The target is a CENP-V/GFA domain-containing protein from Sordariomycetes: MTTEAGSSATYNAGCHCGHITLSVTLSPPLPEHQVLNCNCSICRSAGYLLVYPEENEVEWHDDSRAKCVNYQFNTKKKDQMFCPKCGVSIGIDFRRLKAEDPKRKAYGISVRTFYGIDLDTLKYKKIDGFNQFPPFGDAVRQDAKSVG

The starting binder was a nanobody (VHH) of 126 residues: QVQLQESGGGLVQPGGSLRLSCAASGFNFSDSRMYWVRQAPEKGLEWVSTISAFWDLTYYKDSVKGRFTVSRDNAKNTLYLQMNSLKPEDAAQYYCAKDRYPPKSKRRAGRILYWRGQGTQVTVSS

This is the structural model for those sequences.
């Protein structure tokens, strides 16, 4: 038995300079689609406001995934994608995670990169990542402390 | 084989509550977006709720927001629907469902949901 799910919408997105562009399909559309607002160190630093489309719900334009620079830390299994020209953070590529991790089929894409949306109208789920996840980078981020 | 088995339906009065369960097997439940759908007599299948594979991001049909809560327990491969403040229009056969992952990165319009269980009947009458 099959049927169509609820409605969906496709959003164009990109960095500030236009070097990285993509489309993201969400179901349900914004603002009904919850957006994750996590306060862990990387999410706070990158300014992420995340949705989690699966790989086939993201279309990269002009080979843009390959144009991103990847930042990696800790396990180095997550690729933090950003534009090398303007520095805008795009999101996270989870596809190199272990087979048992459900995120491995998805991206995390920051809705800050979506064109034509009003961020103040969105429905956010706040996650206390600072207290839920060990602060691996917090010592580095507390000024004057170095890794290493 | 994908197996989905719903339970927890019953007869309640308007304003009452029920908690539905869906036992899942034959696929990687923790990887899967999961859905509740329902069907009233002589009506088409209606989407009710969705829960993401991770972070428990939840989505609801407007008519059930604030009354229904979808949740999951990945350790037990079980999906739940807590239904409060039930109304006569909520009476239906309820099914849990999963989607199919489109094989290509090219975009498409709707997702395909499928369900395999017999469903569980929710009846609301005064």

Residues are numbered sequentially along each chain, not by an antibody scheme. Every structure and binding outcome here came from computation rather than experiment.

In the starting model, the nanobody's CDR2 lay across a target surface that mixed the nonpolar and aromatic groups of Pro28, Leu36, Tyr52, Ile127 and Phe133 with His33, Gln34, Lys103 and Lys125. CDR1 formed salt bridges with target Glu54, Glu57 and Arg104, while CDR3 mainly met the target's N-terminal segment. Each variant was made from the working design, the highest-ranked sequence at that point, and compared with it.

Arg108→Thr changed a CDR3 residue that only grazed target Asn56 and Glu57. Predicted binding was essentially unchanged, and the mutation was not kept. The threonine made no lasting target contact, although binder Arg111 gained a backbone hydrogen bond with target Ala5. Despite the acid nearby, the original arginine probably contributed little.

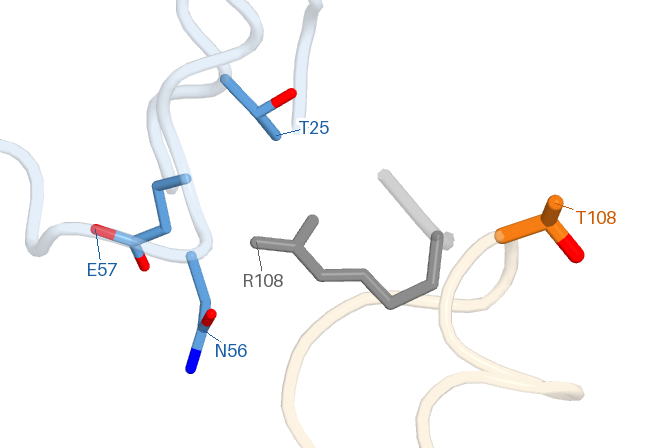
Arg108→Thr is shown with the old side chain in gray, the new one in orange, and target Thr25, Asn56 and Glu57 in blue. Dashes in these pictures mark polar contacts in a single prediction; the text goes by what most predictions agree on, which may be fewer bonds.

Trp55→Tyr altered a CDR2 residue that packed against target Leu36, Tyr52, Ile127 and Phe133, and hydrogen-bonded to Tyr52 and, through its backbone, to Lys125. The variant ranked higher and became the working design. Tyrosine kept the backbone bond and the packing with Leu36 and Tyr52, and reached target Lys103 in place of the other contacts. Binder Trp47, Leu57 and Lys65 gained packing with target Pro28, Leu36 and Lys123, respectively, so the smaller ring may have let the surrounding surface settle closer.

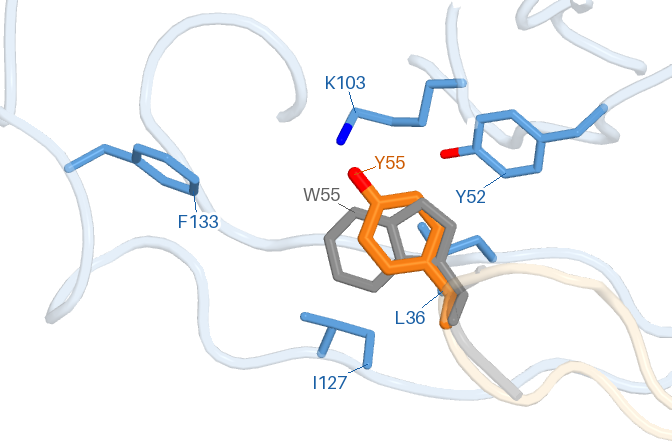
Trp55→Tyr is shown among target Leu36, Tyr52, Lys103, Ile127 and Phe133.

Arg33→Glu reversed the charge of a CDR1 residue that formed a salt bridge with target Glu57. The predicted loss was large, and arginine stayed. The variant could not be placed reliably on the target, so its contacts are unknown. A plausible cause is that an attraction became a repulsion beside target Glu54 and Glu57.

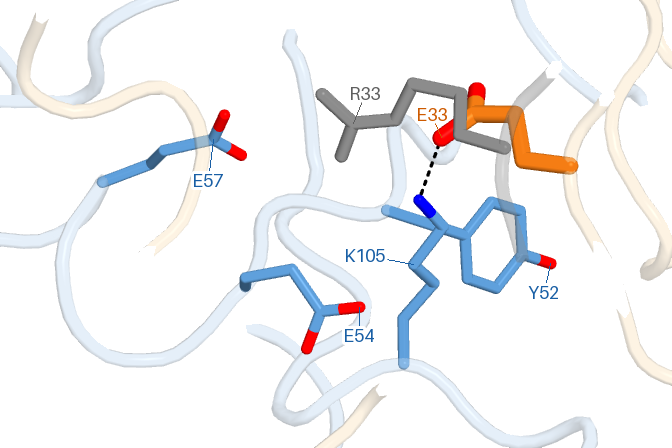
Arg33→Glu is shown with target Tyr52, Glu54, Glu57 and Lys105.

Tyr59→His replaced a CDR2 ring that rested against target Pro28, Glu32, His33 and Gln34 and hydrogen-bonded to His33. Predicted affinity was higher, and the mutation was carried forward. Histidine still packed with Pro28, His33 and Gln34, but its hydrogen bond went to the backbone of Gln34. The shorter ring may have placed a polar atom at a better distance from the target's main chain, outweighing a lost contact between binder Trp115 and target Met1.

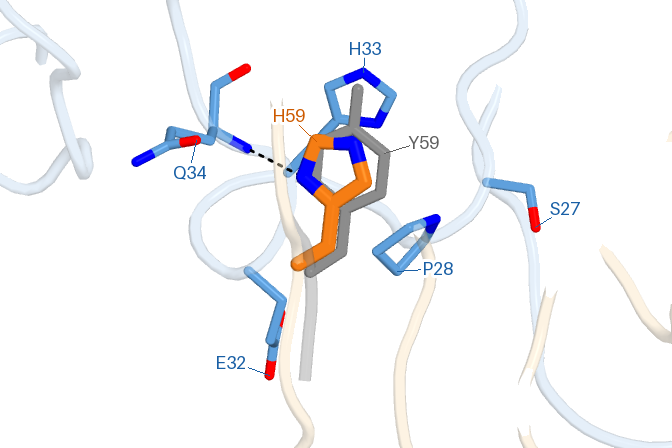
Tyr59→His appears beside target Pro28, Glu32, His33 and Gln34.

Ala53→Tyr enlarged a CDR2 side chain that had scarcely reached target Pro102. This brought a predicted gain, and the tyrosine joined the working design. It packed against target Pro102 and Lys105 and hydrogen-bonded to Glu54. Its neighbors adjusted: binder Arg33 bonded to the backbone of target Tyr52, binder Phe54 traded target Pro102 for Phe94, and binder Asp56 lost its backbone bond to target Lys125. Tyrosine probably suited the spot because its ring could cover proline and the hydrocarbon part of lysine while its hydroxyl reached an acid.

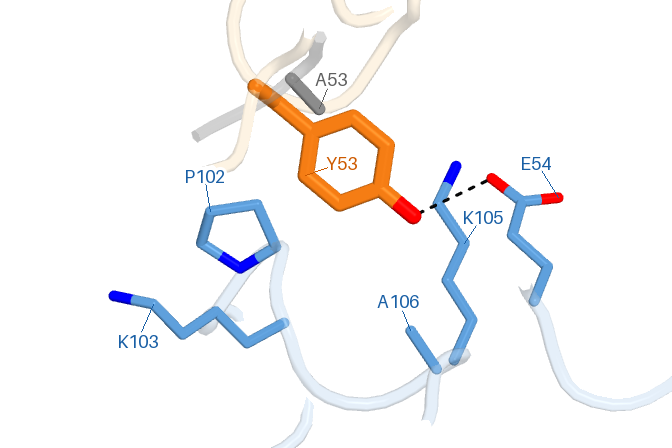
Ala53→Tyr is shown with target Glu54, Pro102, Lys103, Lys105 and Ala106.

Tyr53→Gln exchanged that ring, with its contacts to target Glu54, Pro102 and Lys105, for a flexible amide. Predicted binding was reduced, so tyrosine remained. Glutamine preserved the hydrogen bond to Glu54 but not the packing, and binder Asp31, Arg33 and Phe54 also lost contacts. The hydrogen bond alone was apparently not enough to stand in for tyrosine.

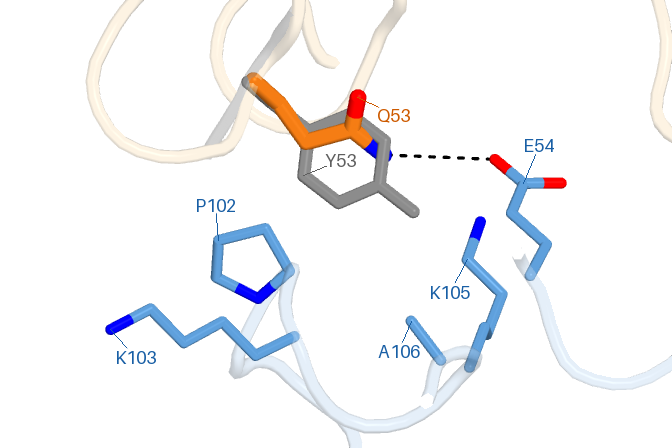
Target Glu54, Pro102 and Lys105 are drawn around Tyr53→Gln.

Leu57→Lys put a charge on a CDR2 position that nestled against target Gln34, Leu36, Tyr52 and Lys125. The variant was expected to be a much weaker binder and was set aside. Lysine retained most of the packing and bonded to the backbone of Gln34, but no longer touched Lys125, and contacts elsewhere were both made and broken. The likely cost was partly burying a positive charge beside target Leu36 and Tyr52, with another lysine close by.

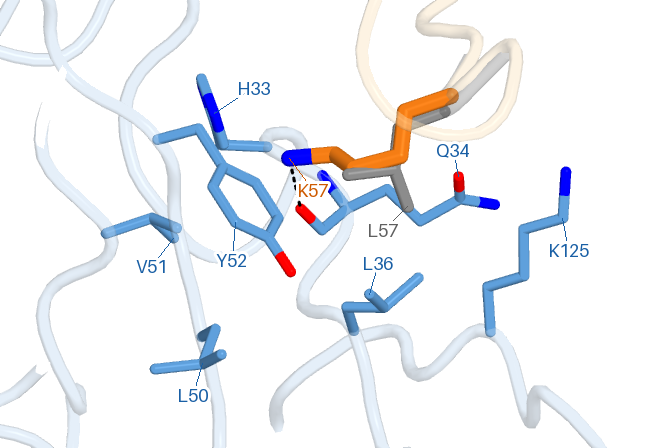
Leu57→Lys is shown among target Gln34, Leu36, Tyr52 and Lys125.

Asp56→Tyr changed the adjacent CDR2 residue, which only brushed target Lys125. It ranked about the same and was not adopted. The tyrosine made equally marginal contact with that lysine, suggesting that this side chain had little target surface within reach, whatever its size.

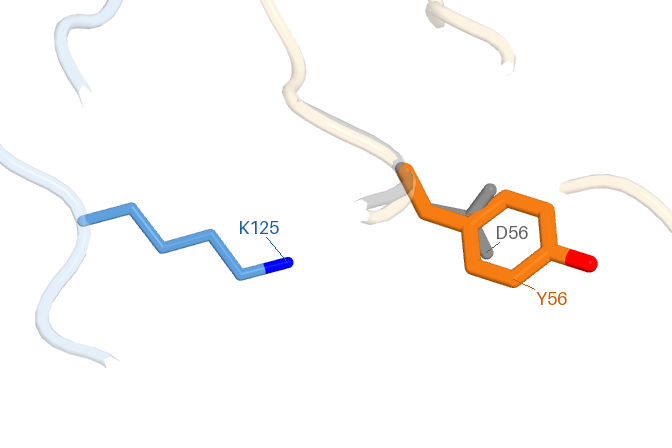
Asp56→Tyr appears next to target Lys125.

Leu57→Phe placed an aromatic ring where leucine met target Gln34, Leu36, Tyr52 and Lys125. Predicted affinity was far lower, and leucine was retained. Phenylalanine packed with the same residues except Lys125, and binder Lys65 came away from target Lys123. These modest changes do not explain so large a drop, though the broad, rigid ring may have fitted the space poorly.

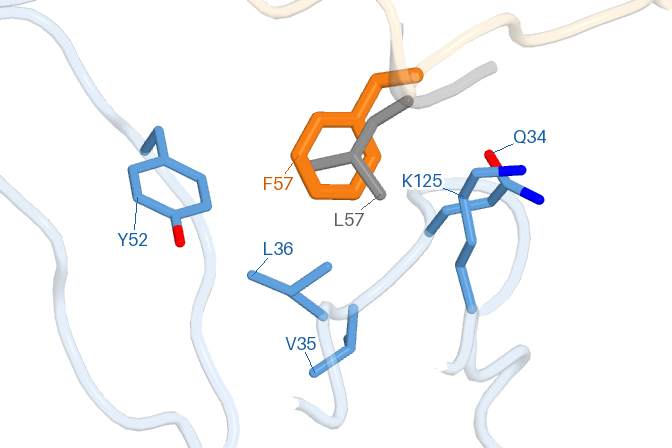
Leu57→Phe is shown with target Gln34, Val35, Leu36, Tyr52 and Lys125.

Leu113→Asp introduced an acid at a CDR3 position that leaned on target Glu4. There was no clear predicted gain or loss, and the working design stood. Aspartate still lay against Glu4, now pairing like charges, and hydrogen-bonded to target Thr3. That bond and new contacts from binder Ser105 and Arg107 around target Asn56 and Glu57 may have offset the repulsion.

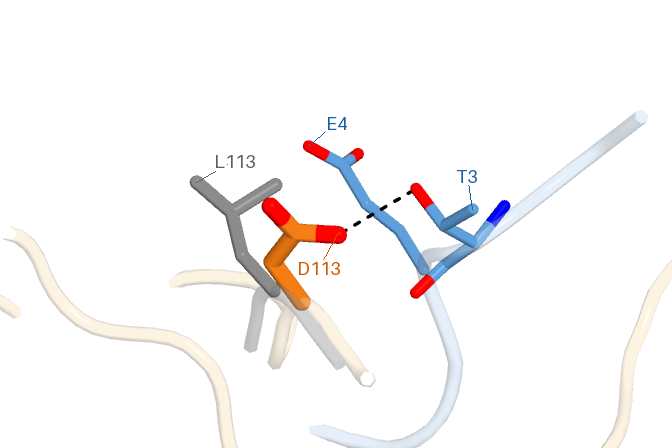
Leu113→Asp appears beside target Thr3 and Glu4.

Phe54→Tyr added a hydroxyl to a CDR2 ring seated among target Tyr52, Phe94, Lys103 and Ala106. The variant ranked lower and was dropped. Tyrosine lost the contact with Phe94, held the others and formed no hydrogen bond to the target. A hydroxyl that gives up water without finding a partner is costly, which may be why the plain ring was preferred.

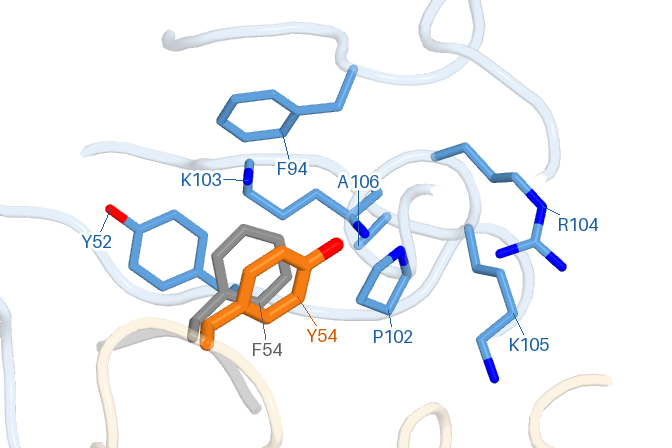
Phe54→Tyr is shown among target Tyr52, Phe94, Lys103 and Ala106.

Leu57→His brought a small polar ring to the leucine's place against target Gln34, Leu36, Tyr52 and Lys125. Predicted affinity held about level, and leucine stayed. Histidine packed with Gln34, Leu36 and Tyr52 and bonded to the Gln34 backbone. Hydrogen bonds also appeared elsewhere, though binder Tyr55 lost its backbone bond to target Lys125. Histidine gave up the Lys125 packing just as lysine and phenylalanine had, so that loss alone cannot explain their results. It may have been tolerated because it is compact and usually uncharged.

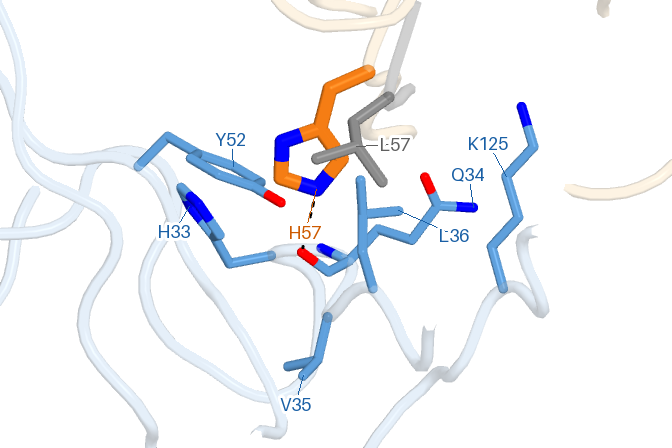
Target His33, Gln34, Leu36, Tyr52 and Lys125 are drawn around Leu57→His.

Tyr53→Val substituted a short, branched side chain for the ring that bridged target Glu54, Pro102 and Lys105. A large predicted loss followed, and the variant was discarded. Valine touched only Pro102, while binder Asp31 and Arg33 lost their hydrogen bonds to target Lys105 and Tyr52, respectively. Taken with alanine and glutamine, this suggests that the position rewarded polar reach and broad packing together.

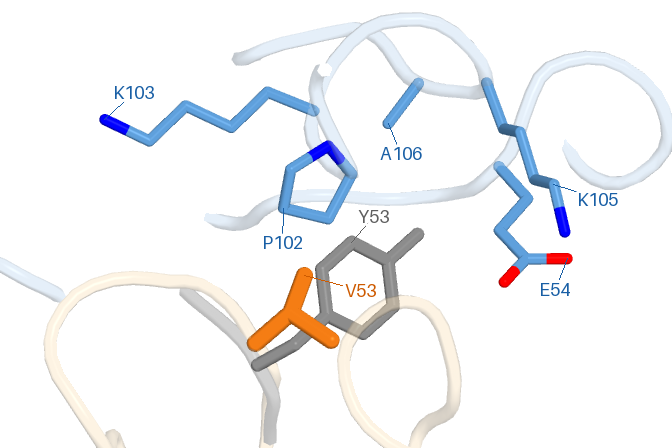
Tyr53→Val is shown with target Glu54, Pro102 and Lys105.

Pro102→Tyr changed a residue in the binder's CDR3 that had no consistent contact with the target. The ranking hardly moved, and proline was kept. Tyrosine found no steady partner either, so its extra surface presumably went unused.

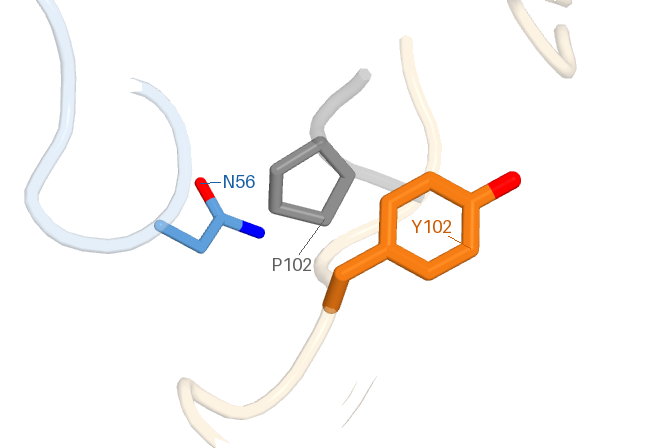
Binder Pro102→Tyr is shown near target Asn56, with the old binder overlaid on the new pose.

Thr58→Tyr altered a CDR2 residue that hydrogen-bonded through its backbone to target Gln34. This variant was expected to be a weaker binder and was not taken forward. Tyrosine kept the bond and added packing against target Gln34 and Lys125, while binder Arg33 exchanged its bond to the target Tyr52 backbone for a salt bridge with target Glu54. The contacts do not account for the result, a reminder that touching more of the target need not raise predicted affinity.

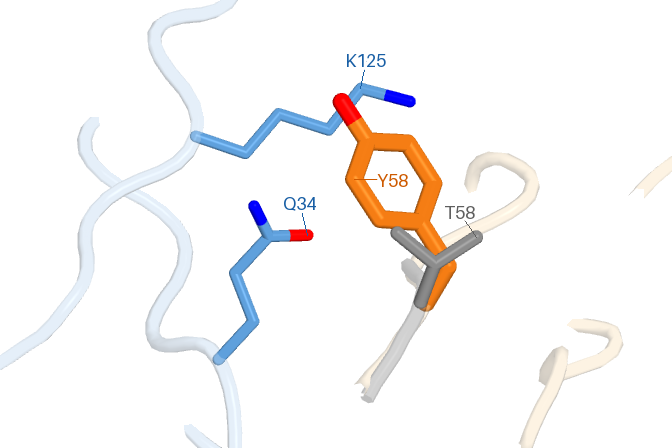
Thr58→Tyr appears beside target Gln34 and Lys125.

Ile112→Thr changed a CDR3 residue that packed against target Ser27 and shared a backbone hydrogen bond with target Ala5. Predicted binding was much as before, so isoleucine remained. Threonine preserved the backbone bond and hydrogen-bonded to Ser27, apparently an even exchange of a nonpolar contact for a polar one.

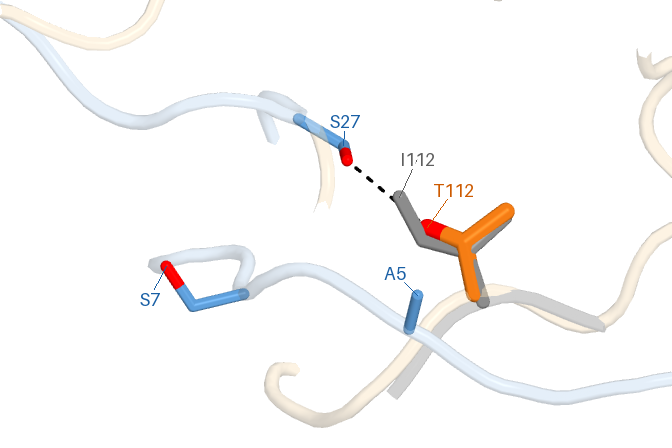
Ile112→Thr is shown with target Ala5, Ser7 and Ser27.

Gly110→Leu added a side chain to a CDR3 residue whose backbone bonded to that of target Ser8. The variant ranked alongside the working design and did not replace it. Leucine lost the bond and only skimmed target Glu4, and binder Ile112 parted from target Ser27. Those contacts seem to have mattered little.

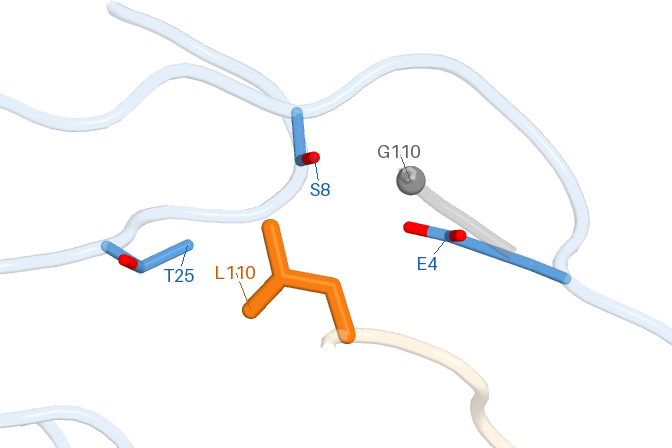
Gly110→Leu is shown near target Glu4, Ser8 and Thr25, with the old binder overlaid on the new pose.

Leu57→Ile moved the branch point of the side chain lying against target Gln34, Leu36, Tyr52 and Lys125. Predicted affinity was lower, and leucine was kept. Isoleucine contacted Leu36 and Tyr52 but neither Gln34 nor Lys125. Because the two isomers match in size and are both nonpolar, shape was the likely cause.

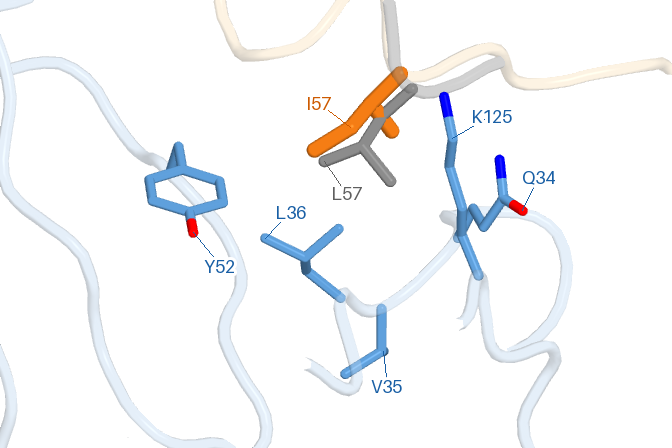
Leu57→Ile is shown among target Gln34, Val35, Leu36, Tyr52 and Lys125.

The best design overall carried Ala53→Tyr + Trp55→Tyr + Tyr59→His and ranked far higher than the start, with a confidently predicted interface: QVQLQESGGGLVQPGGSLRLSCAASGFNFSDSRMYWVRQAPEKGLEWVSTISYFYDLTHYKDSVKGRFTVSRDNAKNTLYLQMNSLKPEDAAQYYCAKDRYPPKSKRRAGRILYWRGQGTQVTVSS

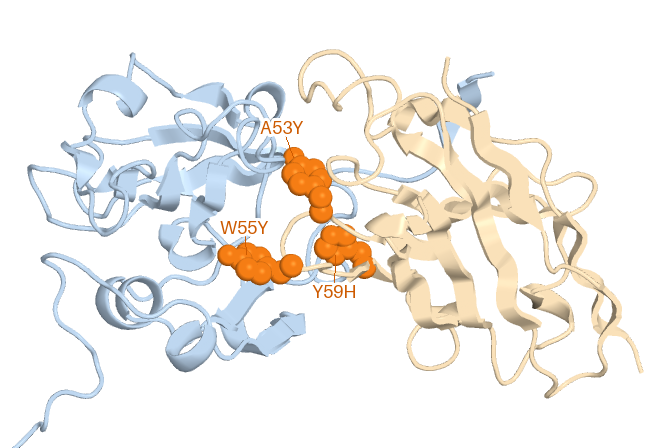
The final complex is shown with the target in pale blue, the binder in pale orange, and the side chains that differ from the start as orange spheres.

For this target, the predictions favored a closely fitted CDR2. Binder position 53 did best with tyrosine, which packed against target Pro102 and Lys105 while bonding to Glu54, and position 54 with a phenylalanine that reached target Phe94. At position 55, tyrosine outranked tryptophan, and in the final model it touched target Ile127 and Phe133 as well as Leu36, Tyr52 and Lys103. Position 57 suited leucine and tolerated histidine, and position 59 favored a histidine bonded to the target Gln34 backbone. In CDR1, the models supported keeping Arg33 opposite target Glu54 and Glu57.

The predictions argued against an acid at binder position 33, smaller side chains at 53, an added hydroxyl at 54, lysine, phenylalanine or isoleucine at 57, and tyrosine at 58. Position 56 and the CDR3 positions tested were indifferent to the mutations tried, perhaps because some lay at the edge of the interface and CDR3 held the target's N-terminal strand partly through its backbone. The predicted gains all came from matching ring size and hydrogen-bonding groups in CDR2 to the target surface beneath it.